A phenylalanine on a helix of the DUF2124 domain-containing protein from Methanobrevibacter marked the site studied here, together with several methionines and aliphatic side chains. A 66-residue minibinder faced this target with its second and third helices. All structures and effects described below were predicted, and none came from measurement.

Target sequence: MEDVSEFKGINGQLVSFKNEVEGADKITFIGSPGVCTPFAELLSYAVRNKENHFIPLLDIDDAHQFEFKPYGMVLKDEVSNPRDADVVVLLGGLTMPKYEVAFDDLNALIGDVLKEDGKIVGVCFMDMFAKAGWLDKVDFDSVIDASILGVVKK

Starting binder sequence: MDFMEKKLKVDFKGMSVEERLDYDDAALEKVIELIWSGKLSDEKWKEAEKFMEKIAKQIHETLQEQ

Here is the predicted structure of the unmutated complex.
Amino acid sequence: MEDVSEFKGINGQLVSFKNEVEGADKITFIGSPGVCTPFAELLSYAVRNKENHFIPLLDIDDAHQFEFKPYGMVLKDEVSNPRDADVVVLLGGLTMPKYEVAFDDLNALIGDVLKEDGKIVGVCFMDMFAKAGWLDKVDFDSVIDASILGVVKK
Amino acid sequence: MDFMEKKLKVDFKGMSVEERLDYDDAALEKVIELIWSGKLSDEKWKEAEKFMEKIAKQIHETLQEQ
């Protein structure tokens, strides 16, 4: 994979994400339930007109749909059907060694969730997918990798 | 986690939207580095998760002010 555009910070990541999923109607996020959920809320809010689902780790039977509220996206209490997604979004928190994600299990999950001809989009910080060796193991269509170029002044 | 408490105590009064987003981006990167390190105790891990949630909501609110 090669760099094709640049952006700054979380706002640039959200704009890039919106562009990458523009044509999709149904999006399913796969991420860590504690670390990735706040990011999935921001990302799904940016595309809140679409159907958004979240799978914690690899547990497809515990998927929940995001619902728009005036104060932001929240996960519904009911388990949802995350299958037949136009886009699967893999969140960088999945790469953390503590989760011990096996690529065969991950790719099987993606195959179960993603429509034929659907897209696989990675969203992460600090090159997490590349550092964890995922770029050679998952057939990403794109990866939106944010880094901070600014300096905090005080 | 002292740095997280310091970041949450920063008063945004008088900062532009861009300056507030820059500050939150820096805080976010630092907490992600700590989480990625794998060195946090279970207690500190839960604190980091709560900090992530607070920063994400702060980012959301800042973006809505435009």

Each candidate was made from, and compared with, the best design up to that point, called the parent. Residues belong to the binder unless assigned to the target.

## Candidate 1

With E to I at position 33 and W to I at position 36, predicted binding came out weaker than for the parent. On helix 2, E33 had rested on target M126, and W36 had spanned target T95, M96 and M128. The candidate could not be placed reliably. Loss of the broad indole ring was a plausible cause, but the mutations were not separated. Neither was kept.

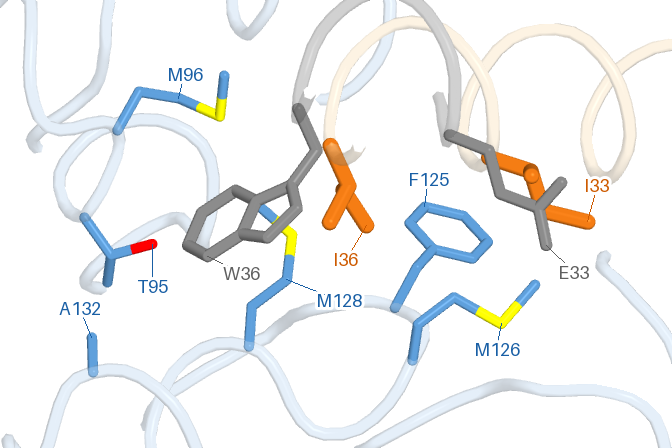
E to I at position 33 and W to I at position 36 (old side chains gray, new ones orange), with target T95, M96, M126 and M128 in blue. Dashes in these pictures mark polar contacts in a single prediction; the text follows the consensus of the predictions, so the two can differ.

## Candidate 2

For predicted binding, W to Y at position 36 was detrimental, and the parent was retained. No dependable complex emerged. Tyrosine is aromatic but smaller and more polar than tryptophan, and presumably covered target T95, M96 and M128 less well.

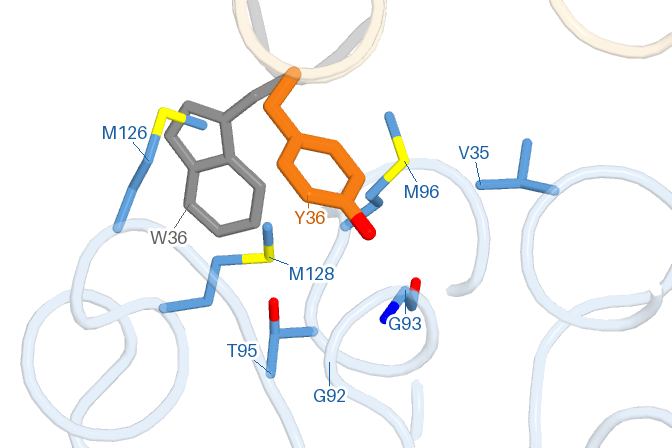
W to Y at position 36, with target T95, M96 and M128.

## Candidate 3

The binder bearing E to D at position 29 and M to P at position 52 was predicted to bind far worse than the parent and was discarded. E29 had lain against target M126 and I148, and M52 against target F39; the new arrangement was uncertain. Aspartate has less reach, and proline probably disturbed helix 3, so either could have contributed.

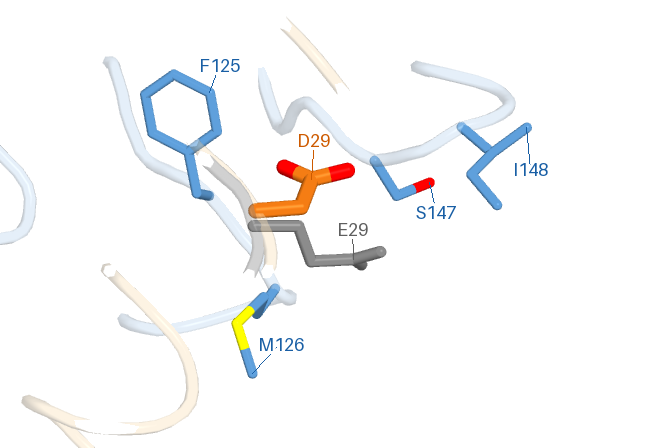
E to D at position 29, with target F125, M126 and I148.

## Candidate 4

With I to L at position 35, the binder gripped the target better in the model and became the parent. Both side chains contacted target V35 and M96, while E29 gained a hydrogen bond to the backbone of target I148. Leucine branches farther from the backbone and favors helices more than isoleucine does, which may have improved the fit to the same nonpolar patch.

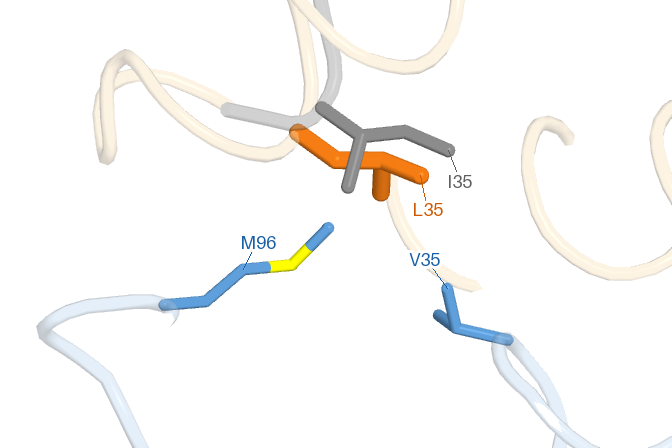
I to L at position 35, with target V35 and M96.

## Candidate 5

With E to Y at position 49, computed binding came out far weaker, and the parent stood. E49 had sat against target G34, and the candidate had no reliable placement. Contact with a glycine implies a close approach to the backbone, perhaps too close to admit a rigid ring.

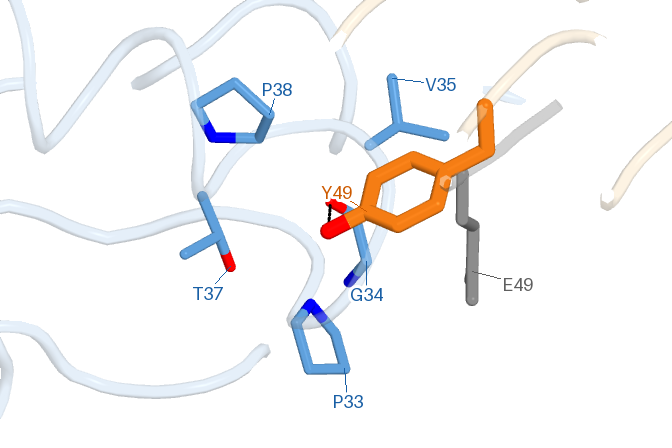
E to Y at position 49, with target G34, V35 and P38.

## Candidate 6

In terms of predicted binding, E to H at position 53 was about neutral and was not carried forward. E53 had only grazed target P38, whereas histidine settled against it, and W36 additionally reached target G92 and G93. These extra contacts brought no evident advantage.

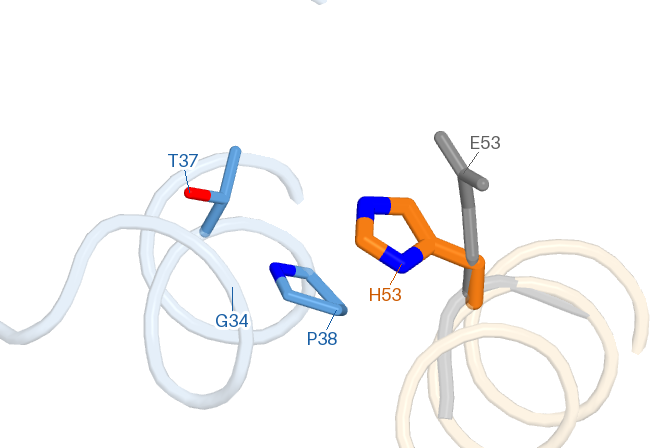
E to H at position 53, with target G34, T37 and P38.

## Candidate 7

The binder bearing E to K at position 29 and M to F at position 52 was expected to bind far worse than the parent and was dropped. E29 had contacted target M126 and I148, including the backbone hydrogen bond, and M52 had met target F39. Without a trustworthy complex, the charge reversal could not be distinguished from possible crowding by the new ring.

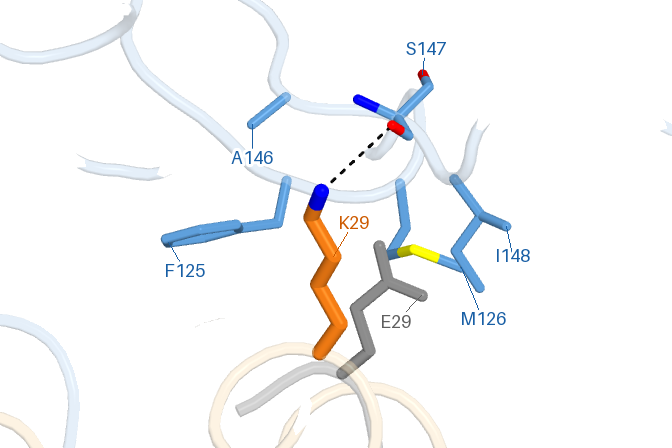
E to K at position 29, with target F125, M126 and I148.

## Candidate 8

With L to I at position 28 and E to K at position 33, the modelled grip was about the same, and the parent was unchanged. I28 still met target F39 and F125, and K33 still met target M126. Glutamate and lysine both have aliphatic stems, which may have mattered more than charge against methionine, although offsetting effects were not excluded.

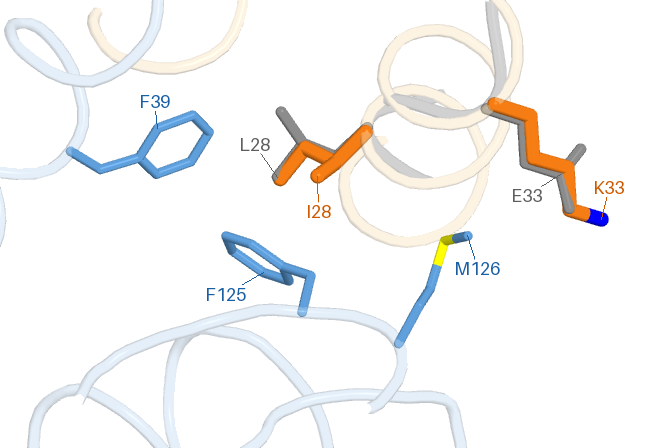
L to I at position 28 and E to K at position 33, with target F39, F125 and M126.

## Candidate 9

With L to F at position 21 and H to F at position 60, predicted binding came out stronger, and both mutations entered the parent. F21 lay against target N11, which L21 had only brushed. H60 had contacted target Y45, and F60 extended this to target Y71 and G72, suggesting that a nonpolar ring suited this tyrosine-lined region.

L63 shifted from target N11 to target L14 and Y45, while E29 lost its hydrogen bond and Q64 its packing against target Y45. The gain could not be assigned to either mutation alone.

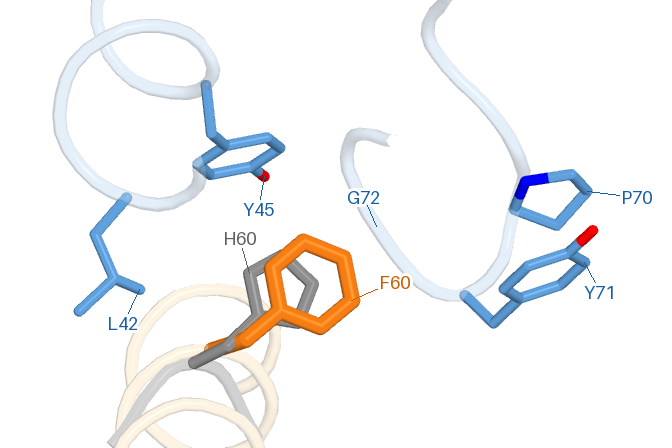
H to F at position 60, with target Y45, Y71 and G72.

## Candidate 10

For computed binding, L to S at position 35 was strongly detrimental and was rejected. Leucine had covered target V35 and M96, but serine only skimmed the methionine, and L28 lost contact with target F39. A small polar side chain probably left the hydrophobic patch unfilled.

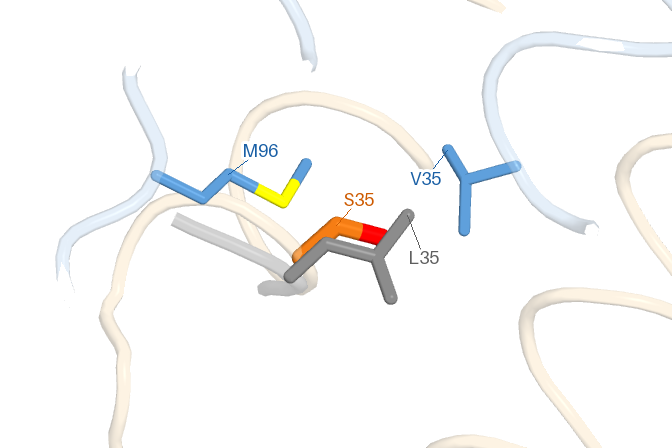
L to S at position 35, with target V35 and M96.

## Candidate 11

The binder bearing L to A at position 35 was predicted to bind far worse than the parent, so leucine stayed. Alanine lost target V35 and scarcely reached target M96. Because alanine is nonpolar and favors helices, missing volume was the likeliest explanation common to it and serine.

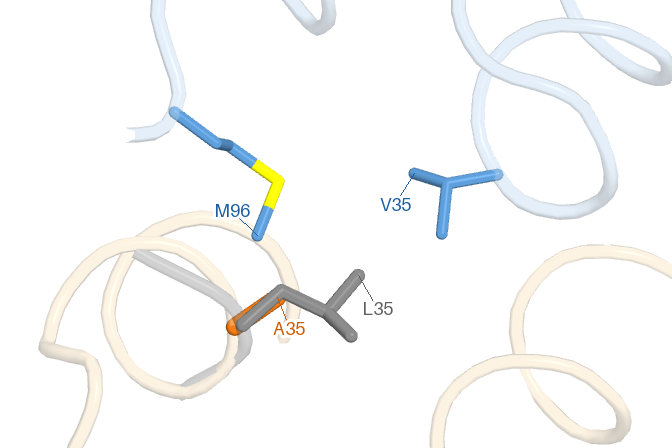
L to A at position 35, with target V35 and M96.

## Candidate 12

With D to L at position 22, the binder gripped the target worse in the model and was set aside. D22 had formed a salt bridge with target K8, whereas leucine found no consistent partner. This position appeared to need complementary charge more than hydrophobic surface.

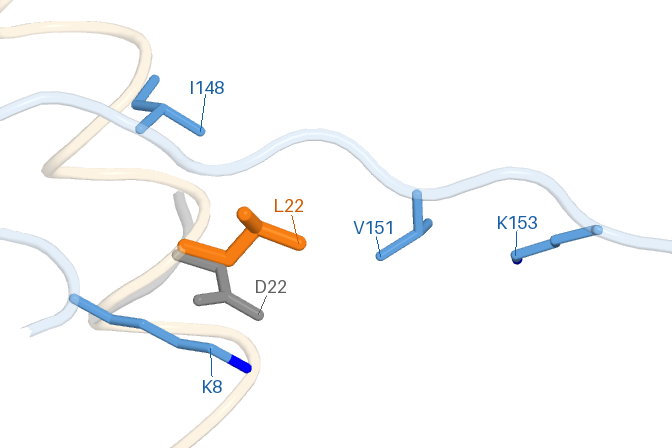
D to L at position 22, with target K8, I148 and K153.

## Candidate 13

With E to V at position 29 and I to Y at position 59, expected binding came out weaker, and neither mutation was kept. V29 retained target I148 but lost target M126, and L28 lost target F125. Y59 preserved contacts with target I10 and L42 and added target N11, including a backbone hydrogen bond. M52 also gained target V35, and F60 gained target F68 and P70. The losses along helix 2 may have outweighed these additions, but the cause was not isolated.

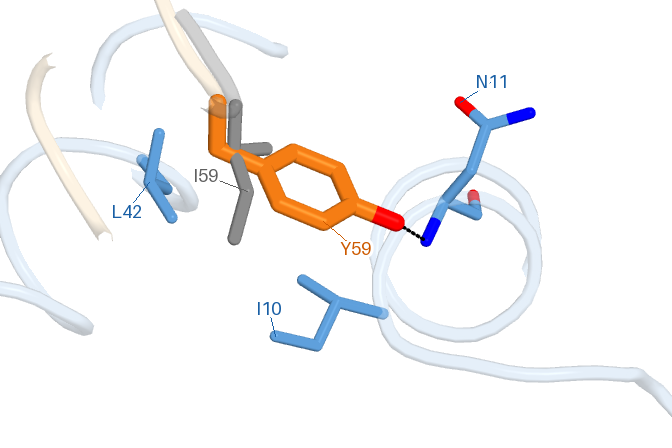
I to Y at position 59, with target I10, N11 and L42.

## Candidate 14

As far as predicted binding went, E to D at position 49 was detrimental, and glutamate was retained. In this parent, E49 lay against target G34 and V35, both of which aspartate hardly reached. With charge conserved, the result pointed to side-chain length.

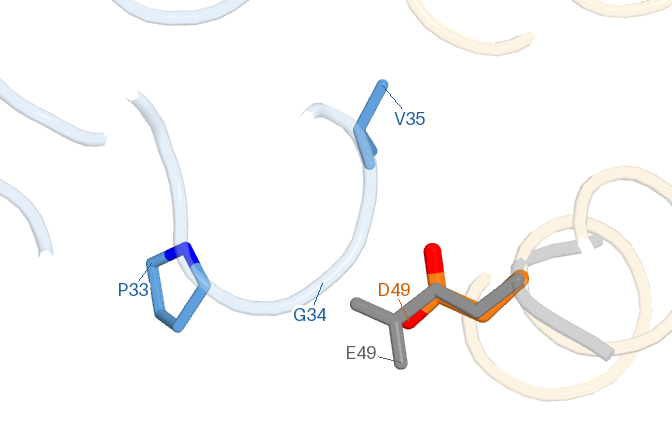
E to D at position 49, with target P33, G34 and V35.

## Candidate 15

The binder bearing L to Y at position 35 was computed to bind worse than the parent and was not adopted. Tyrosine met target V35 and M96 just as leucine had, so the contacts did not explain the decline. The series at this position suggested a preference for leucine's particular size and shape.

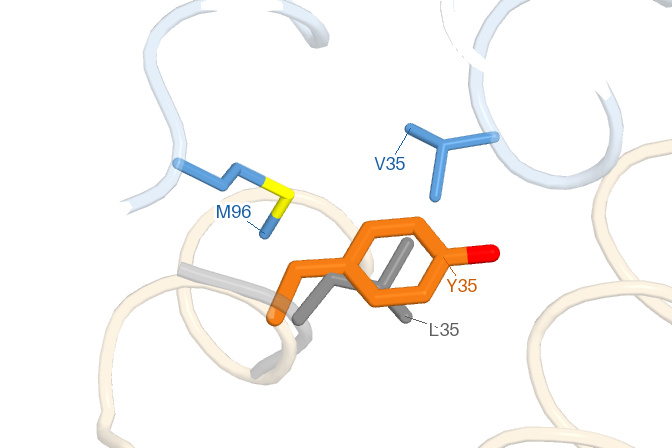
L to Y at position 35, with target V35 and M96.

## Candidate 16

With M to L at position 52, the predicted grip improved, and this candidate became the parent. Leucine kept methionine's contact with target F39 and added target V35. Its compact, branched side chain plausibly filled the space between them, without the helix disruption of proline or the bulk of phenylalanine.

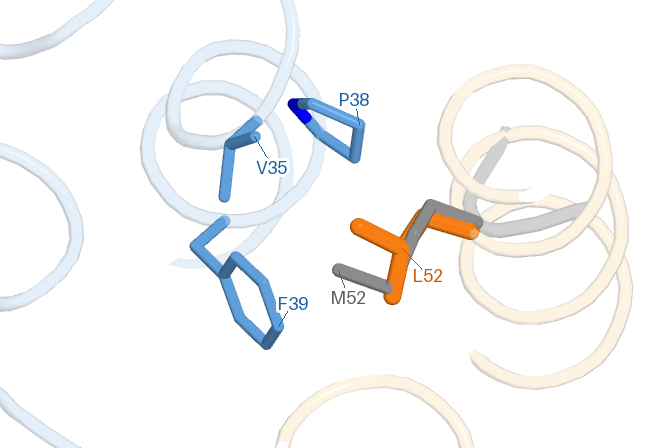
M to L at position 52, with target V35, P38 and F39.

## Candidate 17

With V to K at position 10, modelled binding came out about equal to that of the parent, which was retained. Neither side chain at this loop position engaged the target persistently, consistent with a location outside the interface.

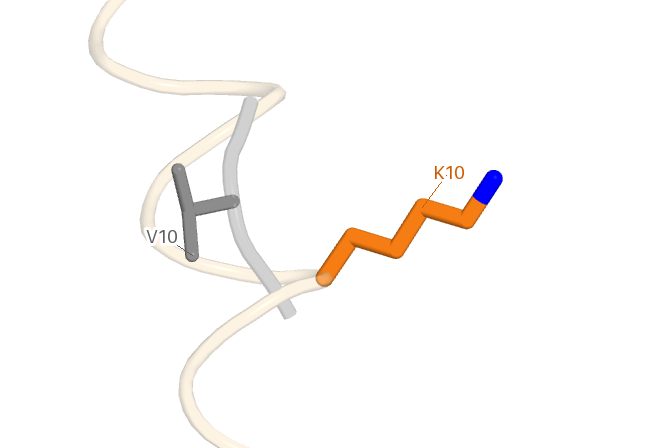
V to K at position 10, with the old binder overlaid on the new pose and no target residue near enough to draw.

## Candidate 18

For predicted binding, Q to L at position 64 was detrimental, and glutamine stayed. Both side chains made only glancing contact with target Y45 and P70, which left the difference unexplained.

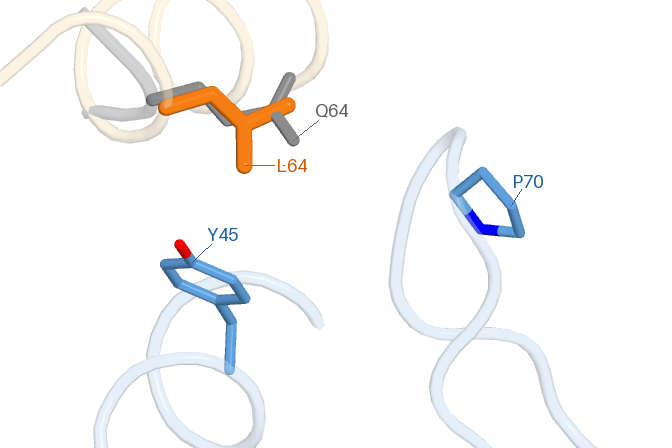
Q to L at position 64, with target Y45 and P70.

## Candidate 19

The binder bearing E to M at position 49 and F to E at position 60 was predicted to bind far worse than the parent and was discarded. M49 kept target G34 and added target V35. F60 had contacted target Y45, P70, Y71 and G72, of which E60 retained only the first.

Elsewhere, I32 exchanged target M128 for target F39, E29 lost target M126, and L35 lost target V35, while L52 gained target P38 and Q64 regained target Y45. Replacing a well-packed ring with a charge was the more likely cause, though it was not tested alone.

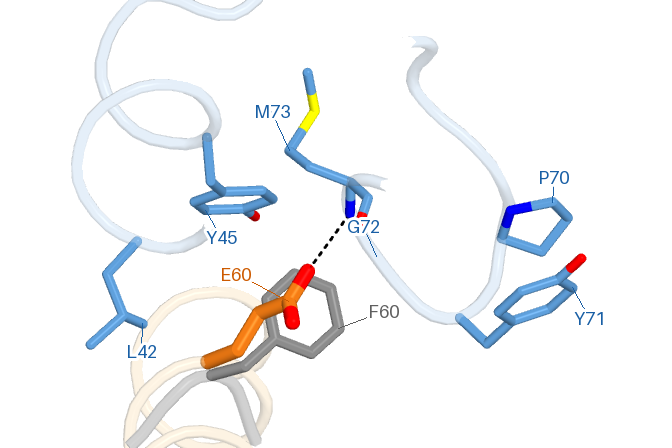
F to E at position 60, with target Y45, P70, Y71 and G72.

## Final design

Candidate 16 was the best overall, with far stronger predicted binding than the starting binder. It carried L to F at position 21, I to L at position 35, M to L at position 52 and H to F at position 60.

Final binder sequence: MDFMEKKLKVDFKGMSVEERFDYDDAALEKVIELLWSGKLSDEKWKEAEKFLEKIAKQIFETLQEQ

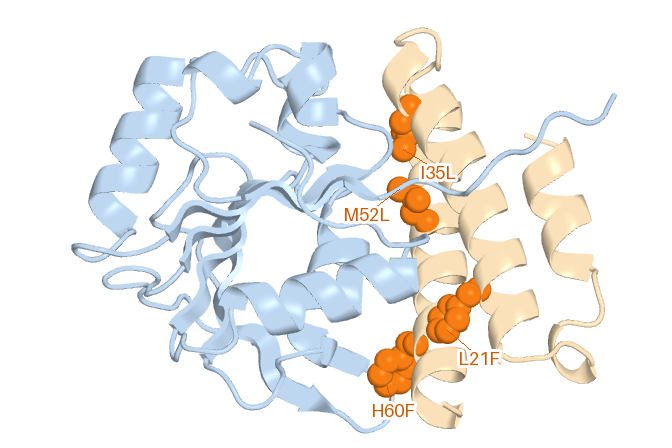
The final complex, with the target in pale blue, the binder in pale orange and side chains that differ from the start as orange spheres.

## Preferences of the target

The predictions favored a hydrophobic face shared between two helices. On helix 2, L28 and I32 together covered target F39, F125, M126 and M128, and tryptophan was preferred at position 36 against target T95, M96 and M128. Leucine was the best residue tried at positions 35 and 52, around target V35, which W45 also contacted. Farther along helix 3, A56, I59 and L63 continued the nonpolar face. Phenylalanines at positions 21 and 60 were favored as a pair, the former on target N11 and the latter beside target Y45 and Y71.

The favored polar features were acidic. E18 and D22 paired with target K8, D25 hydrogen-bonded to the backbone of target I10, and E49 had the length to reach target G34.

The predictions argued against small residues or tyrosine at position 35, tyrosine at position 36, aspartate or tyrosine at position 49, and leucine at positions 22 and 64. Replacements of E29, proline or phenylalanine at position 52, tyrosine at position 59 and glutamate at position 60 were also disfavored, but were seen only alongside other mutations. Overall, well-matched size and shape appeared to matter more than simply adding contacts.